Engineer: A glutamate on a target helix pairs with a binder arginine, beside a patch of aromatic rings. The target is a bacterial oxidoreductase FAD/NAD(P)-binding domain-containing protein, and the binder is a nanobody.

Target: MTAGLPFLFVASGTGISPFHSFVKQYEGLDYQVLHGVRLAEESYEREEYESGRYIACTSQDEKGDFHGRVTDYLIANPVNSDTLCYLCGNCDMIHDVFDILEKQGVKSENILTEVYF

Starting binder: QVQLVESGGGLVQPGGSLRLSCAASGFGFITIQMGWYRQAPGKQRELVARFGSSSKNKYADSVKGRFTISGDNAKNTVYLQMNSLKPEDTAVYYCNALVILRRDEIELASYWGQGTQVTVSS

In silico complex, binder last:
């Protein structure tokens, strides 16, 4: 049961930076970060996350946490419909992830593509 | 505007029990995290217990096994059952809530109750 995760953060490339800053400000938040990169070495902040809270989806090697794109990960690992989902990165990723999350039952109002700090 | 309404404090003998309640009221917010803190005279405010919506609750070492936090996220409410109270538990207990006021803003707003006195003495 994955009910009760308040945050899903989905990022490509450097789009992860706001999420990293956010989760470090607060203790004990329930979140999952999915970070789409080409190669595992591009997940340079991996060790700054609590174990299990960060998944590197590596599209061009098998050395990450999951081989494939963040979209492939989400199809295999659906999220709870009341999760707050924040997307940051390239437009194709954002559009594809948005569609997947809606099909999984996440309300459009809980899928945010523009984040302010 | 979010307000935290606390209840349940009081005077109790060592070994006694109290149940604290806190509700966050208002509209236009989503509660992300709630918890209880306490501050004894001359000491800094410390975490007592934090309610985990999807994760395990967290407790200060000094209260583990004696205090139980529970909650109802749908009602924006958290409870603290305090058993086997000791004189060192004497403090003002504060409810804290972290909320999102705007979904498009990745920053939590922190709200505190006014506190409720718990006194444990014979």
């Amino acid at each position: 049961m994955t009910a009760g995760l308040p945050f899903l953060f989905v990022a490509s490339g450097t789009g992860i930076s706001p999420f990293h800053s956010f989760v470090k400000q607060y203790e004990g938040l329930d979140y999952q970060v999915l970070h789409g990169v080409r190669l595992a070495e591009e997940s340079y902040e991996r060790e700054e996350y609590e174990s299990g809270r960060y998944i590197a989806c590596t599209s061009q090697d098998e050395k990450g946490d999951f081989h494939g794109r963040v979209t492939d990960y989400l199809i295999a690992n659906p999220v709870n419909s009341d999760t707050l989902c924040y997307l940051c990165g390239n437009c194709d990723m954002i559009h594809d992830v948005f569609d997947i999350l809606e099909k999984q039952g996440v309300k459009s109002e809980n899928i945010l593509t523009e984040v302010y700090f | 505007q979010v307000q935290l309404v606390e209840s349940g404090g009081g005077l109790v003998q060592p070994g006694g029990s109290l149940r604290l309640s806190c509700a966050a009221s208002g509209f236009g917010f989503i509660t992300i995290q709630m918890g209880w803190y306490r501050q004894a005279p001359g000491k800094q405010r410390e975490l007592v217990a934090r309610f985990g919506s999807s994760s395990k609750n967290k407790y200060a070492d000094s209260v583990k096994g004696r205090f139980t936090i529970s909650g109802d996220n749908a009602k924006n409410t958290v409870y603290l059952q305090m058993n086997s109270l000791k004189p060192e538990d004497t403090a003002v207990y504060y409810c804290n809530a972290l909320v999102i006021l705007r979904r498009d803003e990745i920053e939590l707003a922190s709200y505190w109750g006014q506190g409720t006195q718990v006194t444990v003495s014979s």

Analyst: All structures and binding changes here come from computation, with nothing measured. Numbering runs sequentially along each chain, with no antibody scheme. Mutations are always in the binder, and the residues they contact are the target's.

Engineer: Take R103Q with L108M, in CDR3. R103 salt-bridges that glutamate, E109, hydrogen-bonds to N110 and Y86, and touches L112. L108 rests against F22 and Y26. Does the binder become less sticky?

Analyst: Yes, far less sticky in the prediction, with no reliable placement on the target. Losing the charge or leucine's branched shape could be responsible. The starting design remains the incumbent.

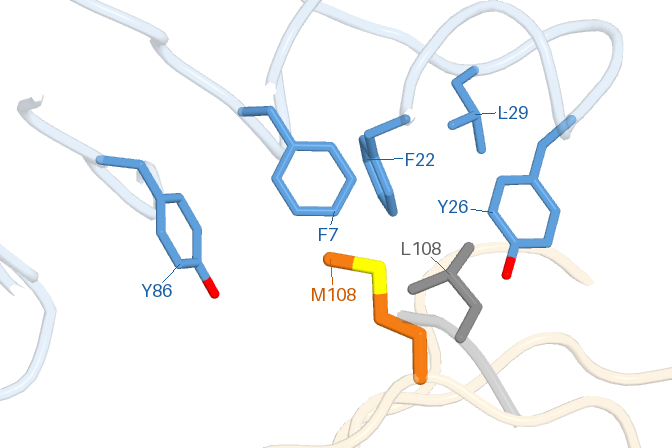
L108M, overlaid on the earlier pose near target F22 and Y26, with the old side chain gray, the new orange and target residues blue. Only one of the repeated predictions is pictured each time, with dashes for its possible hydrogen bonds; the text follows the consensus of the predictions, so the two can differ.

Engineer: Do S55R and R103Y do anything to binding? S55, in CDR2, grazes D30 and R53, while R103 holds E109.

Analyst: Not really, the predicted effect is neutral, and the incumbent stays. Y103 finds no stable partner, the pose shifts, and binder I106 loses F9, V115 and F117. R55 reaches G28, L29 and D30 and salt-bridges E50, though near the positive R53. Those gains may offset the losses.

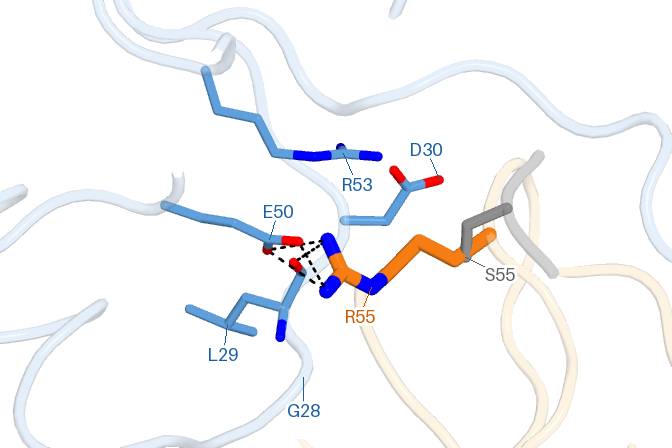
S55R with target G28, L29, D30, E50 and R53.

Engineer: In CDR3, E105 brushes Y116, and I106 sits among F9, F22, V115 and F117. What consequence do E105F and I106V have?

Analyst: Predicted binding becomes weaker, so both are dropped. F105 lies against Y116, and V106 gains Y86 and a backbone bond to Y116 but loses F9. Valine may be too short for this aromatic pocket.

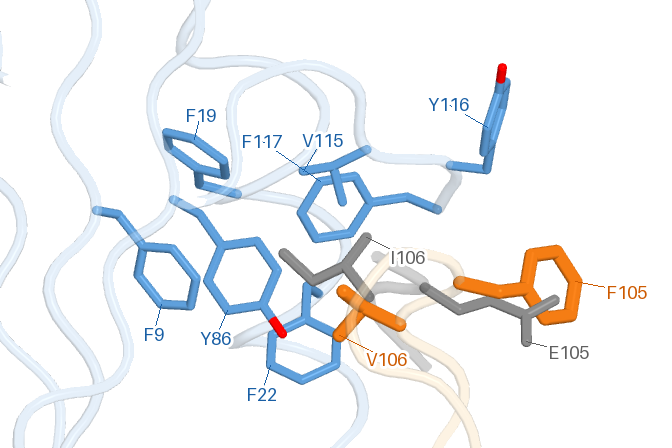
I106V and E105F with target F9, F22, Y86, Y116 and F117.

Engineer: Next are T31I and I106L. T31, in CDR1, has no lasting contact, and I106 occupies that pocket. Is this variant less sticky?

Analyst: No, it is predicted to be stickier, and becomes the incumbent. I31 meets M1, while L106 gives up V115 and adds F7 and Y86. Leucine branches farther from the backbone, which may suit the surrounding rings, but either mutation could supply the gain.

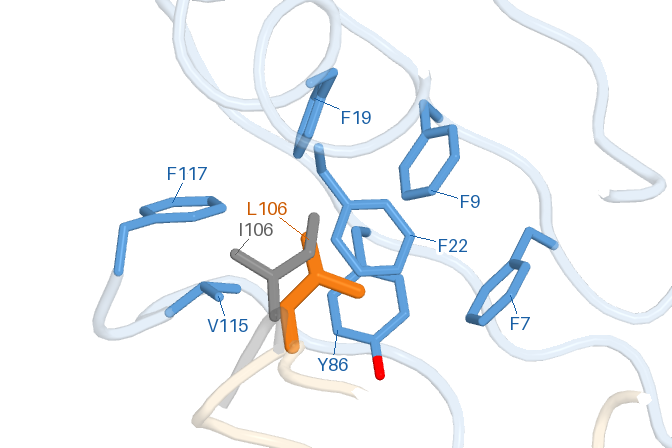
I106L amid target F7, F9, F22, Y86 and F117.

Engineer: S54 touches G4 and hydrogen-bonds to D30, and L108 lies against F22 and Y26. Do S54W and L108K affect binding?

Analyst: Yes, they weaken it greatly in the model, and neither is kept. W54 spreads across P6, F7 and their neighbours, but K108 loses F22 and the backbone bond to Y26. Tryptophan's bulk may displace the binder, and a charged lysine probably suits the aromatic surface poorly.

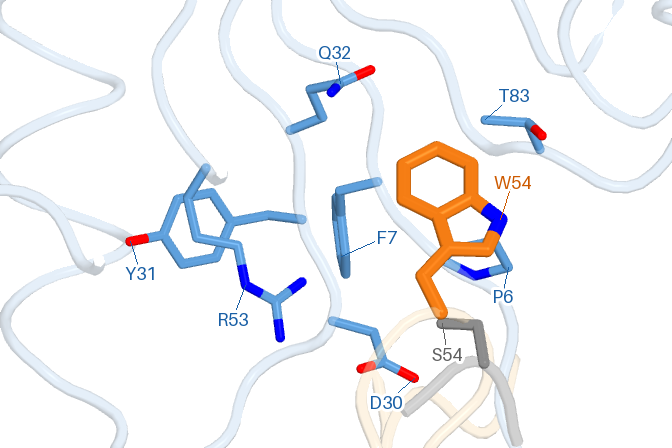
S54W with target P6, F7, D30, Y31, Q32 and T83.

Engineer: What follows from Q33Y, L106D and L108F? Q33 bonds to the G28 backbone, L106 fills the pocket, and L108 covers F22 and Y26.

Analyst: Computed binding becomes much weaker, with no dependable pose, so the incumbent holds. Burying aspartate among hydrophobic rings is the likeliest cost, though the larger replacements could also interfere.

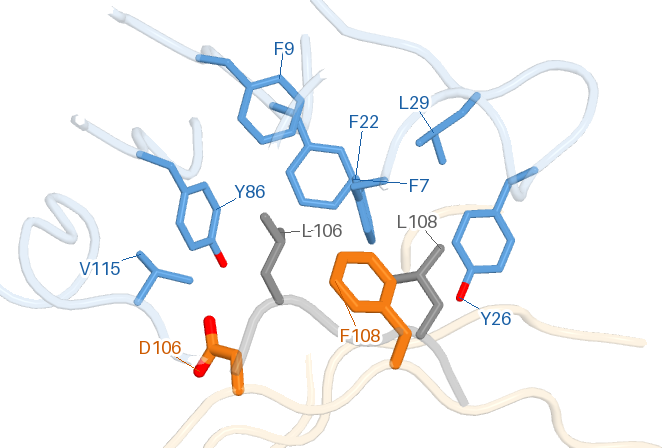
L106D and L108F, overlaid on the earlier pose near target F7, F9, F22, Y26 and Y86.

Engineer: Consider M34V, S54T and R103T. M34 touches M1, S54 bonds to D30, and R103 pairs with E109. Does the binder lose stickiness?

Analyst: Yes, a great deal by prediction, and its position is uncertain. All are discarded. Threonine cannot replace arginine's reach or charge, but the other mutations may share the blame.

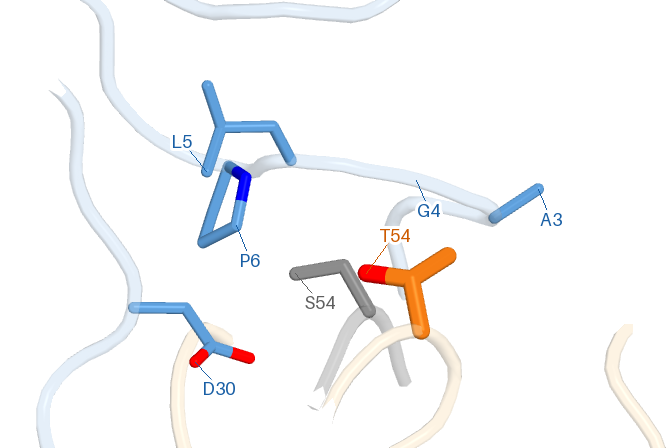
S54T, overlaid on the earlier pose near target G4, L5, P6 and D30.

Engineer: Do Q33S and D104E matter? Q33 bonds to G28, and D104 lies against Y116, bonding backbone to backbone.

Analyst: Yes, they sharply weaken modelled binding and are set aside. No trustworthy pose emerges. Serine may fall short of G28, or glutamate may alter the CDR3 turn despite keeping the charge.

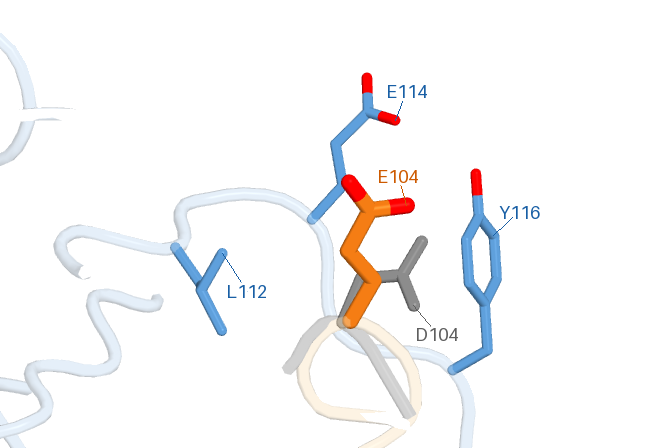
D104E with target L112, E114 and Y116.

Engineer: I100 touches F7, and L106 contacts F7, F9, F22, Y86 and F117. What do I100V and L106I do to binding?

Analyst: It is expected to become weaker, leaving the incumbent in place. V100 keeps F7 and adds L84, while I106 regains V115 but loses F7 and F9. That fits a preference for leucine at 106, without isolating it.

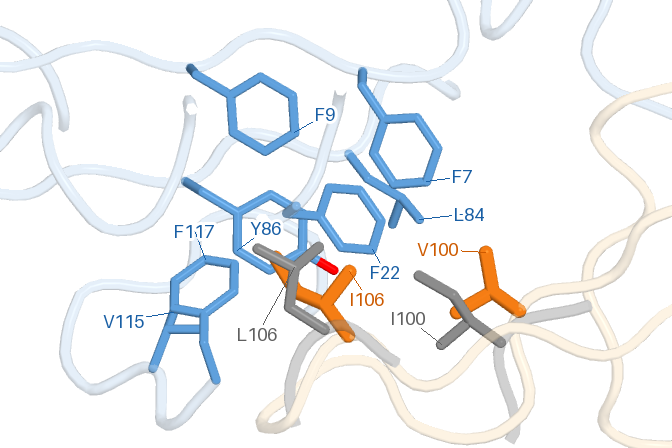
L106I and I100V with target F7, F9, F22, L84, Y86 and V115.

Engineer: I30 leans on L84, and S55 now hydrogen-bonds to D30. With I30L and S55G, is the binder less sticky?

Analyst: No, about equally sticky as modelled, so the incumbent stands. L30 keeps L84 and adds T2, while G55 lets go of D30. Either the bonds from S55 matter little or the changes cancel.

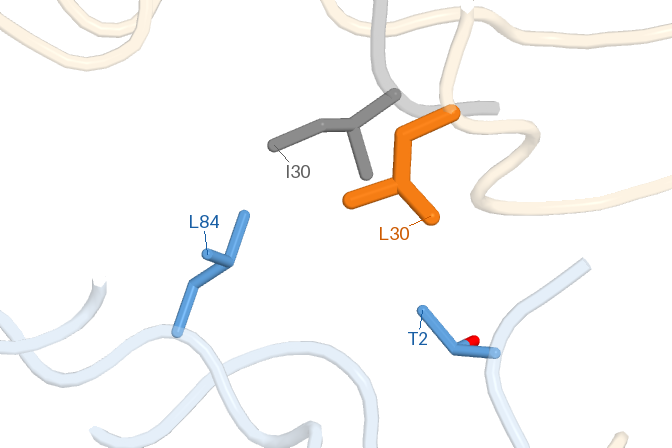
I30L with target T2 and L84.

Engineer: F51 touches M1, D104 bonds to Y116, and L106 sits in the pocket. Do F51Y, D104Q and L106I change anything?

Analyst: Yes, predicted binding weakens severely, and none carries forward. There is no credible pose to explain why. Isoleucine at 106 allows one in other designs, so suspicion leans toward F51Y, D104Q or the combination.

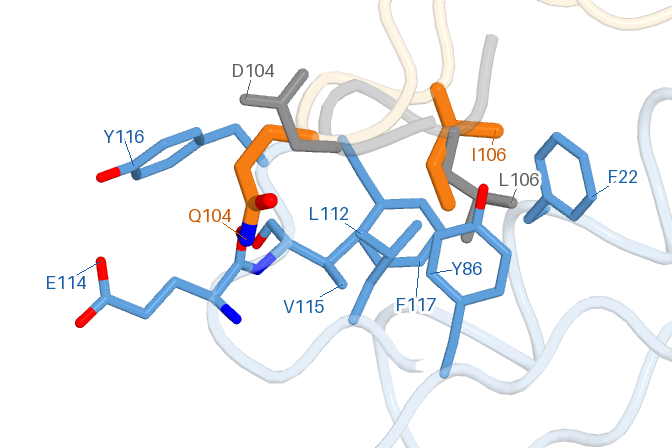
L106I and D104Q with target F22, Y86, V115, Y116 and F117.

Engineer: S53 bonds to the G4 backbone, and I100 touches F7. What is the effect of S53T with I100L?

Analyst: Computed binding becomes stronger, making this the incumbent. T53 keeps the bond and adds M1, plausibly through its extra methyl group. L100 only skims L84 and Y86, while binder L98 gains Y26. The credit cannot be divided.

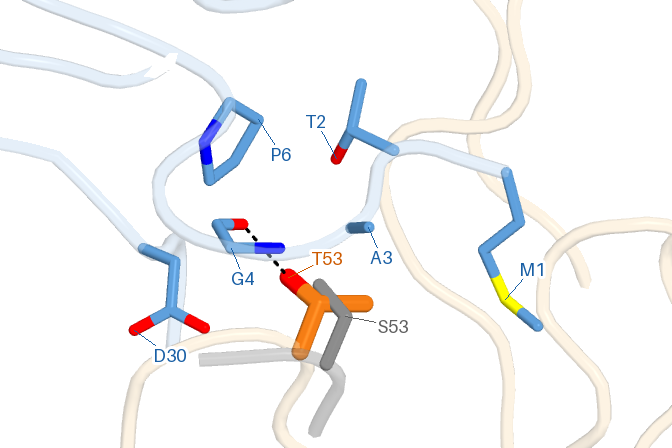
S53T with target M1, T2, G4 and D30.

Engineer: Now G52Y, A109E and S110D. G52 hardly reaches D30, and the binder's A109 and S110 have no regular partners. Is the result less sticky?

Analyst: No, the prediction is stickier, and this variant takes over as incumbent. Y52 lies along G28 and D30 and hydrogen-bonds to the G28 backbone, apparently filling space that glycine leaves empty. The binder's new E109 and D110 still make no persistent contact, though they could help indirectly.

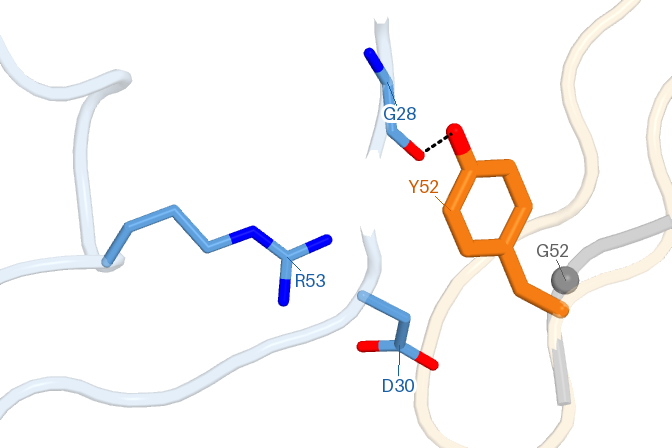
G52Y with target G28, D30 and R53.

Engineer: I32 rests on F7, and R103 engages L84, Y86, E109, N110 and L112. Do I32E and R103E alter binding?

Analyst: Yes, they weaken it drastically in the prediction, and both are dropped. E103 keeps L112 and the backbone bond to Y86, but loses the salt bridge and N110, and the target's E109 probably repels it. E32 gains a backbone bond to G4 but puts a charge against hydrophobic F7.

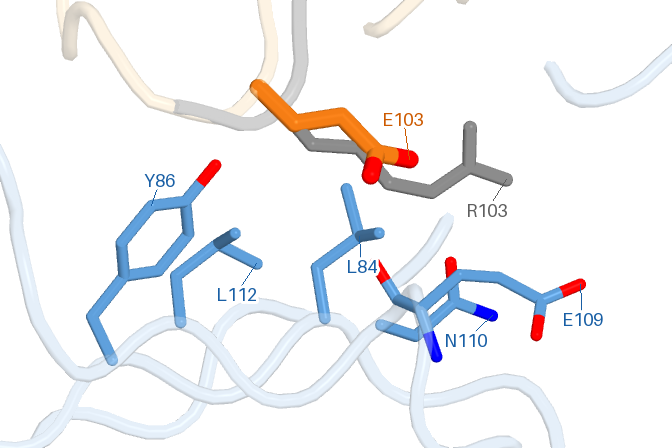
R103E with target L84, Y86, E109, N110 and L112.

Engineer: K56 has no consistent contact, and E105 just brushes Y116. What consequence do K56R and E105G have?

Analyst: Modelled binding becomes far weaker, so the incumbent stays. R56 remains unengaged and G105 grazes Y86, which explains little. Binder I31, M34 and F51 all lose M1. Perhaps glycine loosens CDR3 and lets the binder shift.

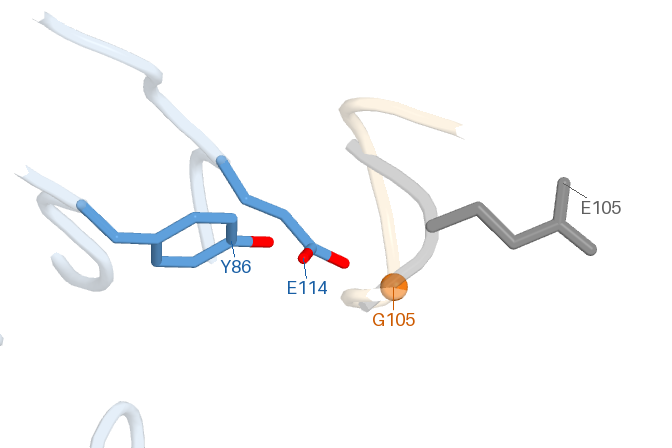
E105G near target Y86 and E114, with the old binder overlaid on the new pose.

Engineer: And R103P with E105G? R103 holds E109 and N110, while E105 lightly meets Y116. Does the binder get less sticky?

Analyst: Yes, far less by prediction, and neither is kept. P103 retains only the backbone bond to Y86, and G105 skims V115, Y116 and F117. Losing arginine's contacts probably hurts, and proline and glycine may both reshape the loop.

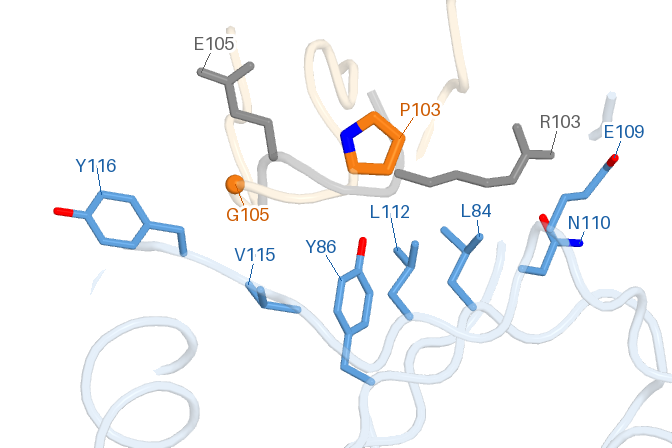
R103P and E105G with target Y86, E109, N110, L112 and Y116.

Engineer: Which design comes out best overall?

Analyst: The incumbent carrying T31I, G52Y, S53T, I100L, I106L, A109E and S110D. It is predicted to bind far better than the start, with a confidently modelled interface.

Final binder: QVQLVESGGGLVQPGGSLRLSCAASGFGFIIIQMGWYRQAPGKQRELVARFYTSSKNKYADSVKGRFTISGDNAKNTVYLQMNSLKPEDTAVYYCNALVLLRRDELELEDYWGQGTQVTVSS

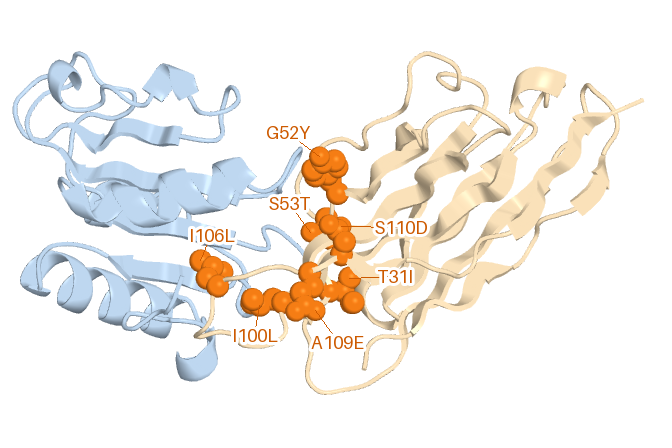
The whole final complex, with the target pale blue, the binder pale orange and side chains that differ from the start as orange spheres.

Engineer: What does this target want from a binder?

Analyst: The predictions favor hydrophobic CDR3 side chains against its aromatic patch: leucine at 106 among F7, F9, F22, Y86 and F117, and leucine at 108 against F22 and Y26. They favor arginine at 103, facing the target's E109 and N110, with D104 bonding to the Y116 backbone.

In CDR1, they favor aliphatic residues at 30 to 32 against L84, M1 and F7, and Q33 reaching G28. In CDR2, they favor tyrosine at 52 along G28 and D30, then small hydroxyl-bearing residues, T53 and S54, bonding to G4 and D30. Position 55 looks tolerant.

Because the mutations come in groups, each preference is an inference. The predictions argue against charges at 32, 106 or 108, tryptophan at 54, glycine at 105, and replacing D104. They also discourage giving up R103, a loss tolerated only alongside S55R and a shifted pose.